A helical surface that mixes acids, bases and exposed hydrocarbon poses a double problem: a binder has to cover the nonpolar patches while accommodating the charges between them. Here that surface belonged to a lysozyme inhibitor LprI N-terminal domain-containing protein from Pseudoalteromonas, and the binder was an antibody Fv. All structures and effects on binding were computed, not measured.

Target sequence: MIKTINIFLFFTIVFSYETLARSEALTDCSHLESDHPQKAKRYLMCLDGNIELLERSRQTWITKLLMDTEELEKNTGNTQLMPIIKRSLLSQSRYMEDSCKWRYLKELPNSTRAAKVFKRCKISFLQQHAQELQANF

Starting design: VH: EVQLVESGGGLVQPGGSLRLSCAASGFISLFAFTHWVRQAPGKGLEWVAGIRGDGVSAYYADSVKGRFTISADTSKNTAYLQMNSLRAEDTAVYYCARMDRDKLDNRDYWGQGTLVTVSS VL: DIQMTQSPSSLSASVGDRVTITCRASQDIDNWLAWYQQKPGKAPKLLISWASSLQSGVPSRFSGSGSGTDFTLTISSLQPEDFATYYCQQFWSSRLTFGQGTKVEIK

The predicted pose of the binder on its target:
């Protein structure tokens, strides 16, 4: 029983890593991409759907990291790890926002192209961060 | 820090139109949505519409879809709610809110609300 | 849309009582749930985000729990200033929804 629970926990971690690395087959939005302004709106909404999926995945892994770190600090008494992890997560979030923001601003006043560039940028960062959170180094 | 100020509420007849504004001061994240949430007298909170900080992606409650339009002017840090074909059941205090949801940086900003009254 | 059902719709309690409010989502929303407090004539105030994360400046007597579809807000020792209406709200979808509210009255 205890061994089965431990095996399940390890399998869940490995399974979650493989599942998130595959990204549950994000929606292919490429067939909606168009120069036509009204069709561009459907493309942007499709990209938003992928952003939502990736944010859910990323937040799941952040939650797990923070919970595991809290347990480790409780068991060892080491309080140095949590502040560094939180600072790392905050720095990633700020870097992602600013990296996508300047690419957005560069495209103005073409707001449709600006939104496209921002959303594609955000998707790229979210995918990379979710993969990083699962990786063994 | 971020402050939100709504304006544009008032008394209007059924079938009329109003335009609400939500002006923000301070920094606005492109991750954050601007939302309109209304509350009829003696009733609960009802989400009405939301728009991403990029000013393009907009979402609507079914009760207002086709009648209300949310928009944003990112250069002015201002969101708008154009309300057309108003009905008595649209009578409410309308709040604008900015919600930034990140596990490490959760922030909510709410205005104090603007009253919209739809009656003959 | 994701429906949020709160229980009870109202309650009366004495200062010092433990108060429990529940919220059920019509689908799995993981922990993407917020709790708000609203006093008459005021805008809603965020108490808890991500089901259990207490916002800065919110007293520690407030706590949240749950994930998936069932969520609970607890006030461990009710205070006179806790007289208010409480709302749960999901942000799993970009189309937000609120519970219908729970009015907490002090006996």
């Amino acid at each position: 029983m205890i061994k089965t629970i431990n095996i399940f926990l390890f399998f869940t971690i490995v399974f979650s890593y493989e599942t998130l690395a595959r990204s549950e087959a994000l929606t292919d939005c490429s067939h909606l991409e168009s120069d036509h302004p009204q069709k561009a709106k459907r493309y942007l909404m499709c990209l938003d759907g992928n952003i939502e999926l990736l944010e859910r995945s990323r937040q799941t892994w952040i939650t797990k990291l923070l919970m595991d770190t809290e347990e480790l600090e409780k068991n060892t008494g080491n309080t140095q790890l949590m502040p560094i992890i939180k600072r790392s997560l905050l720095s990633q979030s700020r870097y992602m926002e600013d990296s996508c923001k300047w690419r957005y601003l560069k495209e103005l006043p073409n707001s449709t192209r600006a939104a496209k560039v921002f959303k594609r940028c955000k998707i790229s960062f979210l995918q990379q961060h979710a993969q990083e959170l699962q990786a063994n180094f | 820090e971020v402050q939100l100020v709504e304006s544009g509420g008032g008394l209007v007849q059924p079938g009329g139109s109003l335009r609400l504004s939500c002006a923000a001061s301070g920094f606005i994240s492109l991750f954050a949505f601007t939302h309109w949430v209304r509350q009829a007298p003696g009733k609960g909170l009802e989400w009405v519409a939301g728009i991403r900080g990029d000013g393009v992606s907009a979402y609507y409650a079914d009760s207002v879809k086709g009648r209300f339009t949310i928009s944003a002017d990112t250069s002015k840090n201002t969101a708008y709610l154009q309300m057309n074909s108003l009905r008595a059941e649209d009578t409410a205090v309308y709040y604008c809110a900015r919600m930034d949801r990140d596990k490490l940086d959760n922030r909510d900003y709410w205005g104090q609300g603007t009253l919209v009254t739809v009656s003959s | 849309d994701i429906q949020m059902t709160q229980s009870p719709s109202s309650l009366s309690a004495s200062v010092g009582d433990r108060v429990t409010i529940t919220c059920r989502a019509s689908q799995d929303i993981d922990n993407w749930l917020a709790w708000y407090q609203q006093k008459p004539g005021k805008a809603p105030k965020l108490l808890i985000s991500w089901a259990s994360s207490l916002q800065s400046g919110v007293p520690s007597r407030f706590s949240g729990s749950g994930s998936g579809t069932d969520f609970t807000l607890t006030i461990s020792s009710l205070q006179p200033e806790d007289f208010a209406t409480y709302y749960c709200q999901q942000f799993w979808s970009s189309r937000l929804t609120f519970g219908q509210g729970t009015k907490v009255e002090i006996k």

Numbering runs sequentially along each chain, without an antibody scheme. Binder residues are marked VH or VL, and all others belong to the target. Each trial applied its swaps to the running best, initially the starting design.

## Trial 1: CDR-H2 and CDR-L3

Under VH Asp54Asn/VH Tyr59Met/VL Ser94Asn, predicted binding to the target was far worse. VH Asp54 had formed a salt bridge with target Lys119 and met Tyr104 through packing and a backbone hydrogen bond. VH Tyr59 had rested against Met45, and VL Ser94 had hydrogen-bonded to Glu52.

The variant could not be placed reliably, so its contacts were unknown. Losing the charge that paired with Lys119 was a plausible cost, but it could not be separated from the other swaps.

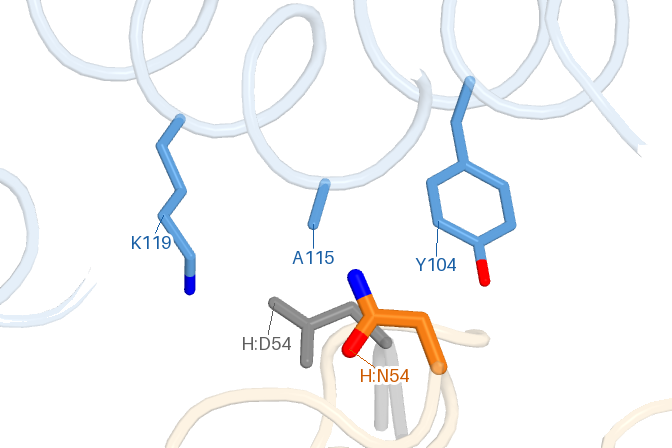
VH Asp54Asn is overlaid on the earlier pose, with the old side chain gray, the new one orange, and target Tyr104, Ala115 and Lys119 blue. The close-ups each come from a single predicted structure, whose polar contacts are dashed; the text follows the consensus of the predictions, so the two can differ.

## Trial 2: CDR-H1 and CDR-H3

Following VH Ser29Ala/VH Phe31Arg/VH Leu104Met, the Fv was predicted to bind far more weakly. VH Ser29 had hydrogen-bonded to target Glu97, VH Phe31 had nestled among Met96, Glu97, Phe118 and Lys122, and VH Leu104 had covered Leu89 and Leu90.

No dependable complex emerged. Alanine removed a bonding hydroxyl, and arginine would have brought positive charge into a partly nonpolar site beside Lys122. Either could have contributed, as could the methionine.

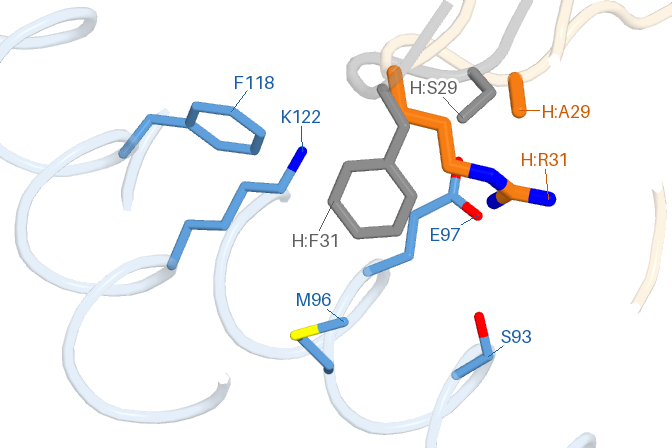
VH Phe31Arg/VH Ser29Ala is overlaid on the earlier pose beside target Met96, Glu97, Phe118 and Lys122.

## Trial 3: VH position 54

In the VH Asp54Arg variant, the modelled interaction was greatly weakened. The new contacts were uncertain, but the swap reversed the charge that had paired with target Lys119. Repulsion probably replaced attraction, and the longer side chain may also have disturbed the fit against Tyr104. Together with trial 1, this suggested a preference for a small acid here.

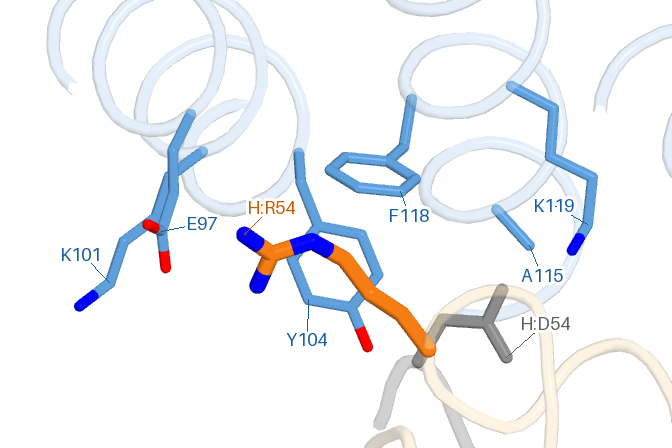
VH Asp54Arg is superimposed on the earlier pose near target Tyr104, Phe118 and Lys119.

## Trial 4: VL position 92

VL Trp92Met appeared to impair predicted binding severely. The tryptophan had lain against target Arg56 and made a backbone hydrogen bond to it, whereas the variant had no trustworthy placement. An aromatic ring offers arginine a broad, electron-rich face, which flexible methionine probably could not replace.

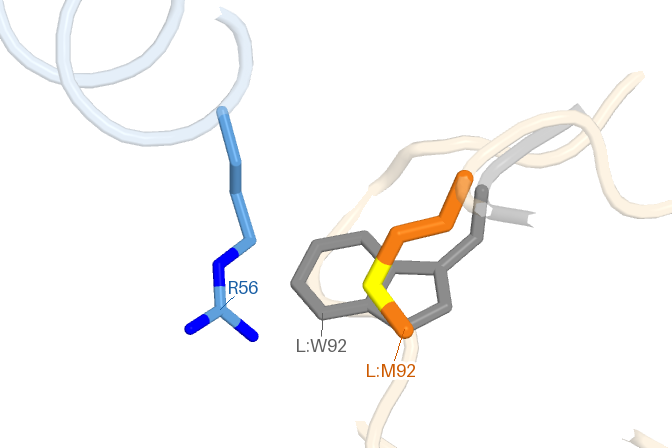
VL Trp92Met is shown with target Arg56.

## Trial 5: CDR-H1, CDR-H3 and CDR-L3

Under VH Leu30Tyr/VH Lys103Ser/VL Ser93Tyr, computed binding was worse. VH Leu30 had contacted target Lys101, Tyr104 and Phe118, VH Lys103 had stretched over Ile62 and Thr63, and VL Ser93 had only grazed Arg56.

The new arrangement was unresolved. Serine lacks the long hydrocarbon stem that lysine can use for packing, but either added tyrosine might also have been hard to accommodate.

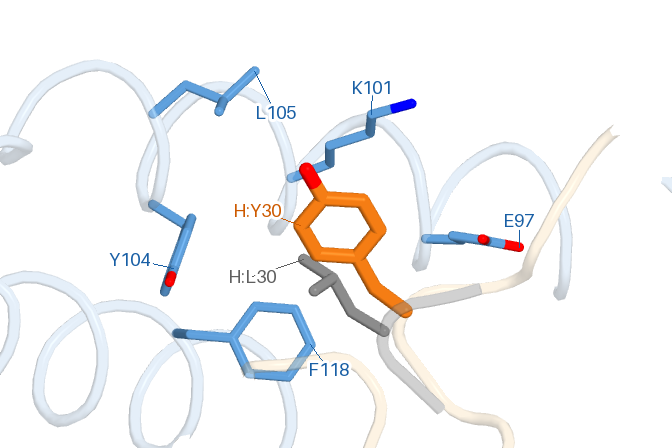
VH Leu30Tyr is shown among target Glu97, Lys101, Tyr104 and Phe118.

## Trial 6: CDR-H1, CDR-H3 and CDR-L2

Following VH Phe31Leu/VH Lys103Leu/VL Trp50Gly, the Fv was expected to bind much more weakly. The swaps took the VH Phe31 ring from its site by target Met96 and Phe118, changed the side chain over Ile62, and removed the VL Trp50 ring that had covered Gln59. Lost aromatic surface was a reasonable explanation, although no reliable geometry was available to support it.

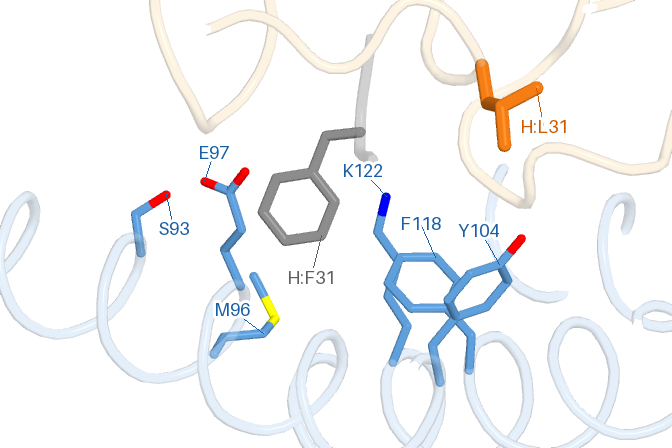
VH Phe31Leu is overlaid on the earlier pose with target Met96, Glu97, Phe118 and Lys122.

## Trial 7: VH position 30

In the VH Leu30Phe variant, the predicted interaction was strengthened. Phenylalanine kept leucine's contacts with target Lys101, Tyr104 and Phe118, and added both packing and a backbone hydrogen bond to Glu97.

The larger, flat side chain probably suited this patch of aromatic rings and lysine hydrocarbon. Because the new bond involved the backbone, the swap may also have adjusted how the loop sat. This variant became the running best.

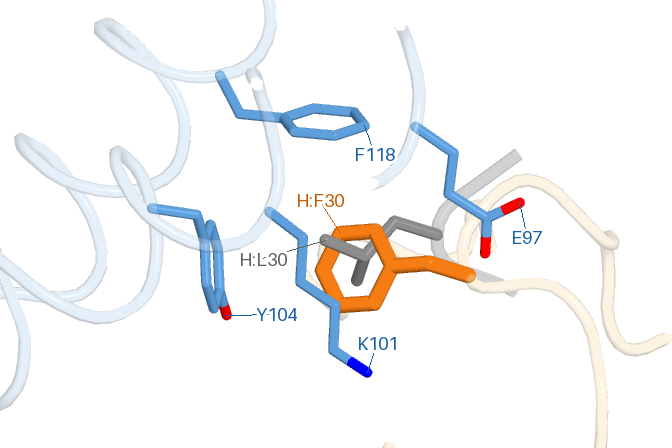
VH Leu30Phe is shown against target Glu97, Lys101, Tyr104 and Phe118.

## Trial 8: VL position 30

VL Asp30Ser appeared to impair modelled binding. The aspartate had only brushed target Thr60, and serine made no consistent contact with the target. These contacts did not explain the loss.

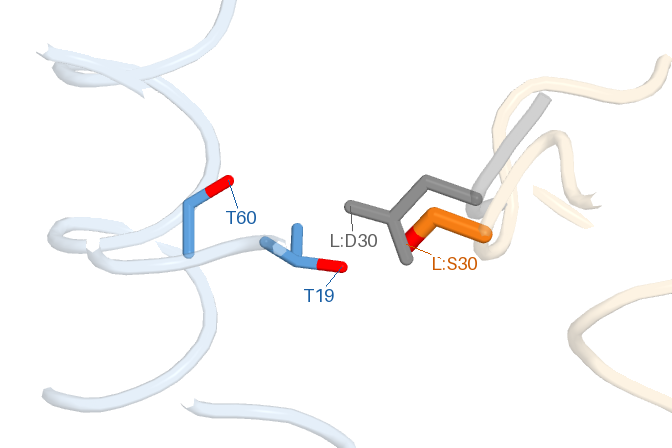
VL Asp30Ser is shown with target Thr19 and Thr60.

## Trial 9: VH position 52

Under VH Arg52Trp, predicted binding was far worse. The arginine had packed against target Asp48 and formed a salt bridge with it, despite lying near the positive charges of Lys119 and Lys122.

The variant yielded no credible binding mode. Tryptophan removed the like-charge pairing, but losing the salt bridge and fitting a bulky ring into polar surroundings presumably cost more.

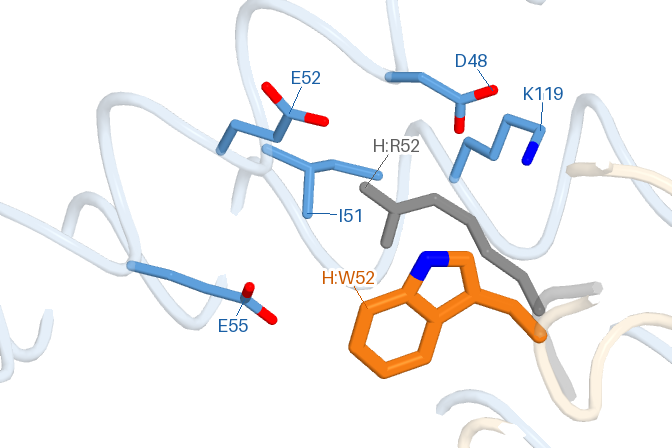
VH Arg52Trp is superimposed on the earlier pose near target Asp48, Ile51, Glu52 and Lys119.

## Trial 10: CDR-H1, CDR-H2 and CDR-L1

Following VH Phe30Tyr/VH Val56Tyr/VL Trp32Gln, the Fv was computed to bind far more weakly. VH Phe30 had occupied the patch around target Tyr104 and Phe118, VH Val56 had touched Ala115, and VL Trp32 had spanned Glu55, Arg56 and Gln59.

Where the replacements sat was uncertain. A hydroxyl in the aromatic patch, crowding at Ala115 and the loss of tryptophan's broad face were all possible causes.

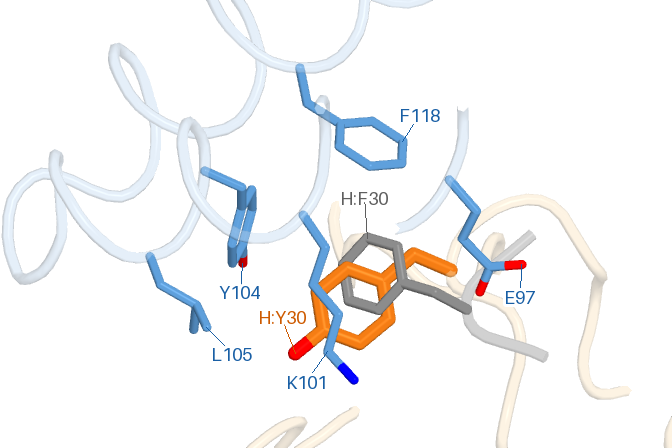
VH Phe30Tyr is shown beside target Glu97, Lys101, Tyr104, Leu105 and Phe118.

## Trial 11: VH position 103

In the VH Lys103Trp variant, the modelled interaction was weakened. In the running best, lysine lay along target Ile62, Thr63 and Leu66. Tryptophan kept Ile62 and Leu66, lost Thr63, and reached Lys86 and Leu89.

Reaching new residues was therefore not enough. The slender, flexible lysine may have followed the helix better than a rigid ring could.

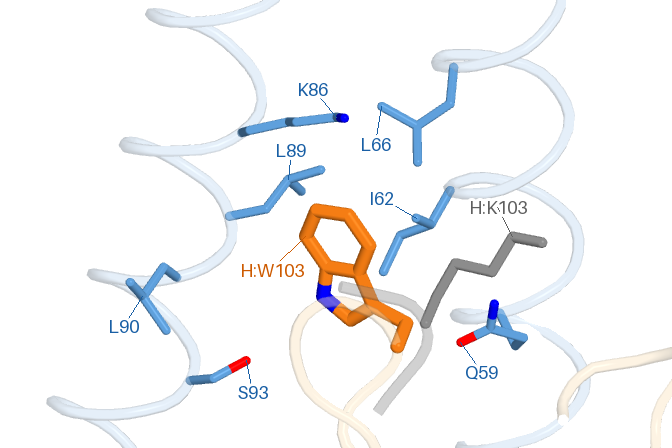
VH Lys103Trp is shown with target Ile62, Leu66, Lys86 and Leu89.

## Trial 12: CDR-H1, CDR-H3 and CDR-L2

VH Phe30Tyr/VH Leu104Ile/VL Trp50Tyr appeared to impair computed binding greatly. The original residues had met the target's aromatic patch, its Leu89 and Leu90 pair, and Gln59, respectively. Although each swap was chemically conservative, the variant could not be positioned with confidence.

Tyrosine at VH position 30 had also accompanied the losses in trials 5 and 10. That cast suspicion on its hydroxyl, but other swaps were present each time.

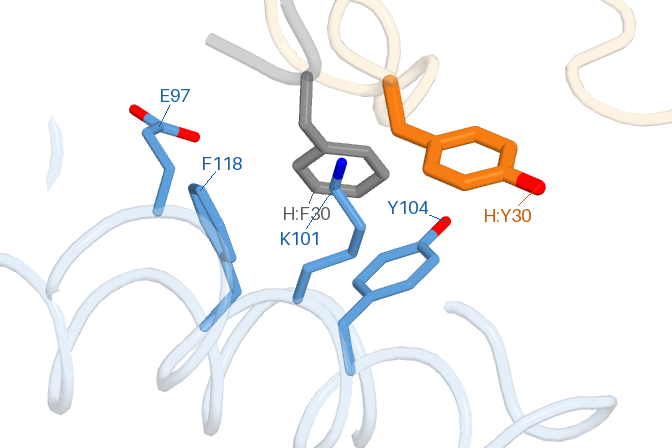
VH Phe30Tyr is shown among target Glu97, Lys101, Tyr104 and Phe118.

## Trial 13: CDR-H1, CDR-H2 and CDR-L1

Under VH Phe31Arg/VH Tyr59Glu/VL Trp32Gln, expected binding was far worse. The swaps removed the rings that had packed by target Met96 and Phe118 and across Glu55, Arg56 and Gln59. They also put an acid in place of VH Tyr59, which hydrogen-bonded to Asp48 in the running best.

New contacts could not be assigned. Lost aromatic packing and repulsion from Asp48 were plausible contributors, with neither isolated.

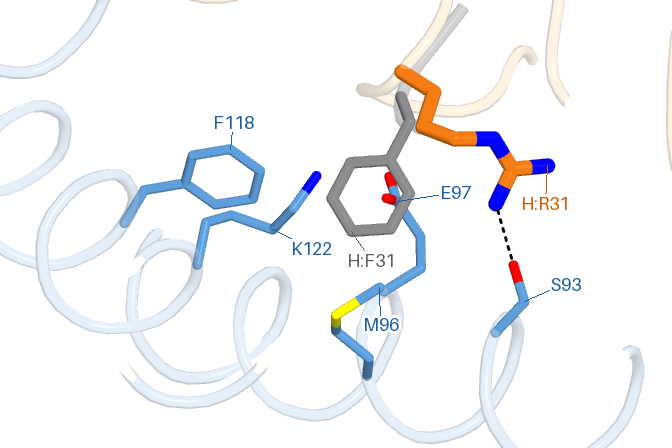
VH Phe31Arg is shown with target Met96, Glu97, Phe118 and Lys122.

## Trial 14: CDR-H3 and CDR-L3

Following VH Asp100Lys/VH Leu104Val/VL Trp92Tyr, the Fv was predicted to bind far more strongly. VH Asp100 had lacked a stable target contact, whereas lysine formed a salt bridge with Glu97. VH Val104 kept Leu89 but gave up Leu90, which VH Asp105 now contacted. VL Tyr92 preserved the packing and backbone hydrogen bond to Arg56, consistent with the preference for a ring inferred in trial 4.

The gain came even though VH Arg107 now lay near the like-charged target Arg94. The new salt bridge was an attractive explanation, but no swap could be credited alone. All three were carried into the running best.

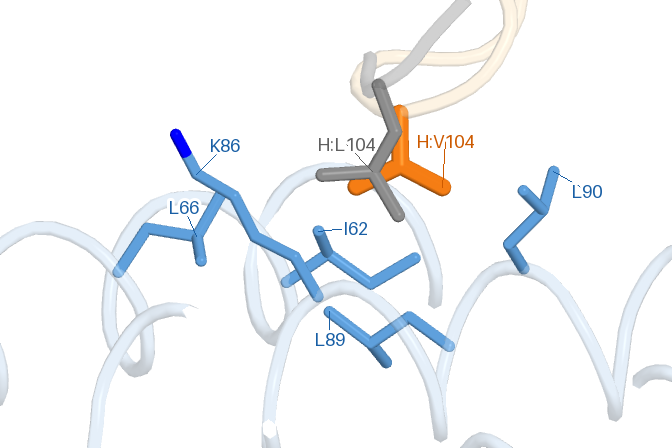
VH Leu104Val is shown near target Ile62, Leu66, Leu89 and Leu90.

The overall best design was VH Leu30Phe/VH Asp100Lys/VH Leu104Val/VL Trp92Tyr. Its interface was modelled with confidence, and its predicted binding was far better than that of the starting design.

Final design: VH: EVQLVESGGGLVQPGGSLRLSCAASGFISFFAFTHWVRQAPGKGLEWVAGIRGDGVSAYYADSVKGRFTISADTSKNTAYLQMNSLRAEDTAVYYCARMKRDKVDNRDYWGQGTLVTVSS VL: DIQMTQSPSSLSASVGDRVTITCRASQDIDNWLAWYQQKPGKAPKLLISWASSLQSGVPSRFSGSGSGTDFTLTISSLQPEDFATYYCQQFYSSRLTFGQGTKVEIK

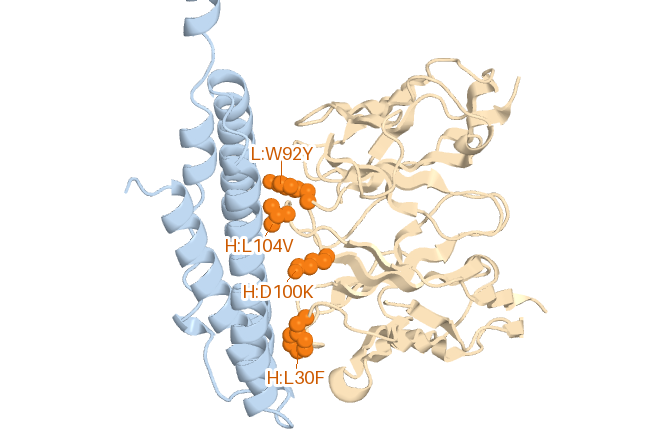
The whole final complex is shown with the target pale blue, the binder pale orange, and side chains that differ from the start as orange spheres.

## What the predictions favored

The predictions favored aromatic packing interspersed with matched charges. Phenylalanines at VH positions 30 and 31 covered the region around target Met96, Tyr104 and Phe118, with a single swap supporting the choice at VH position 30. VL Trp32, VL Trp50 and an aromatic residue at VL position 92 covered Glu55, Arg56 and Gln59.

Single swaps supported keeping VH Arg52 opposite target Asp48 and VH Asp54 opposite Lys119. The best design also paired VH Lys100 with Glu97 and the unvaried VH Asp102 with Arg58. Slender VH Lys103 lay over Ile62 and Leu66, and compact VH Val104 met Leu89.

The clearest things to avoid were charge reversal at VH position 54, tryptophan at VH positions 52 or 103, methionine at VL position 92, and serine in place of the peripheral VL Asp30. More tentatively, because they came only in combinations, the predictions disfavored tyrosine at VH position 30 and removal of the rings at VH Phe31, VL Trp32 or VL Trp50.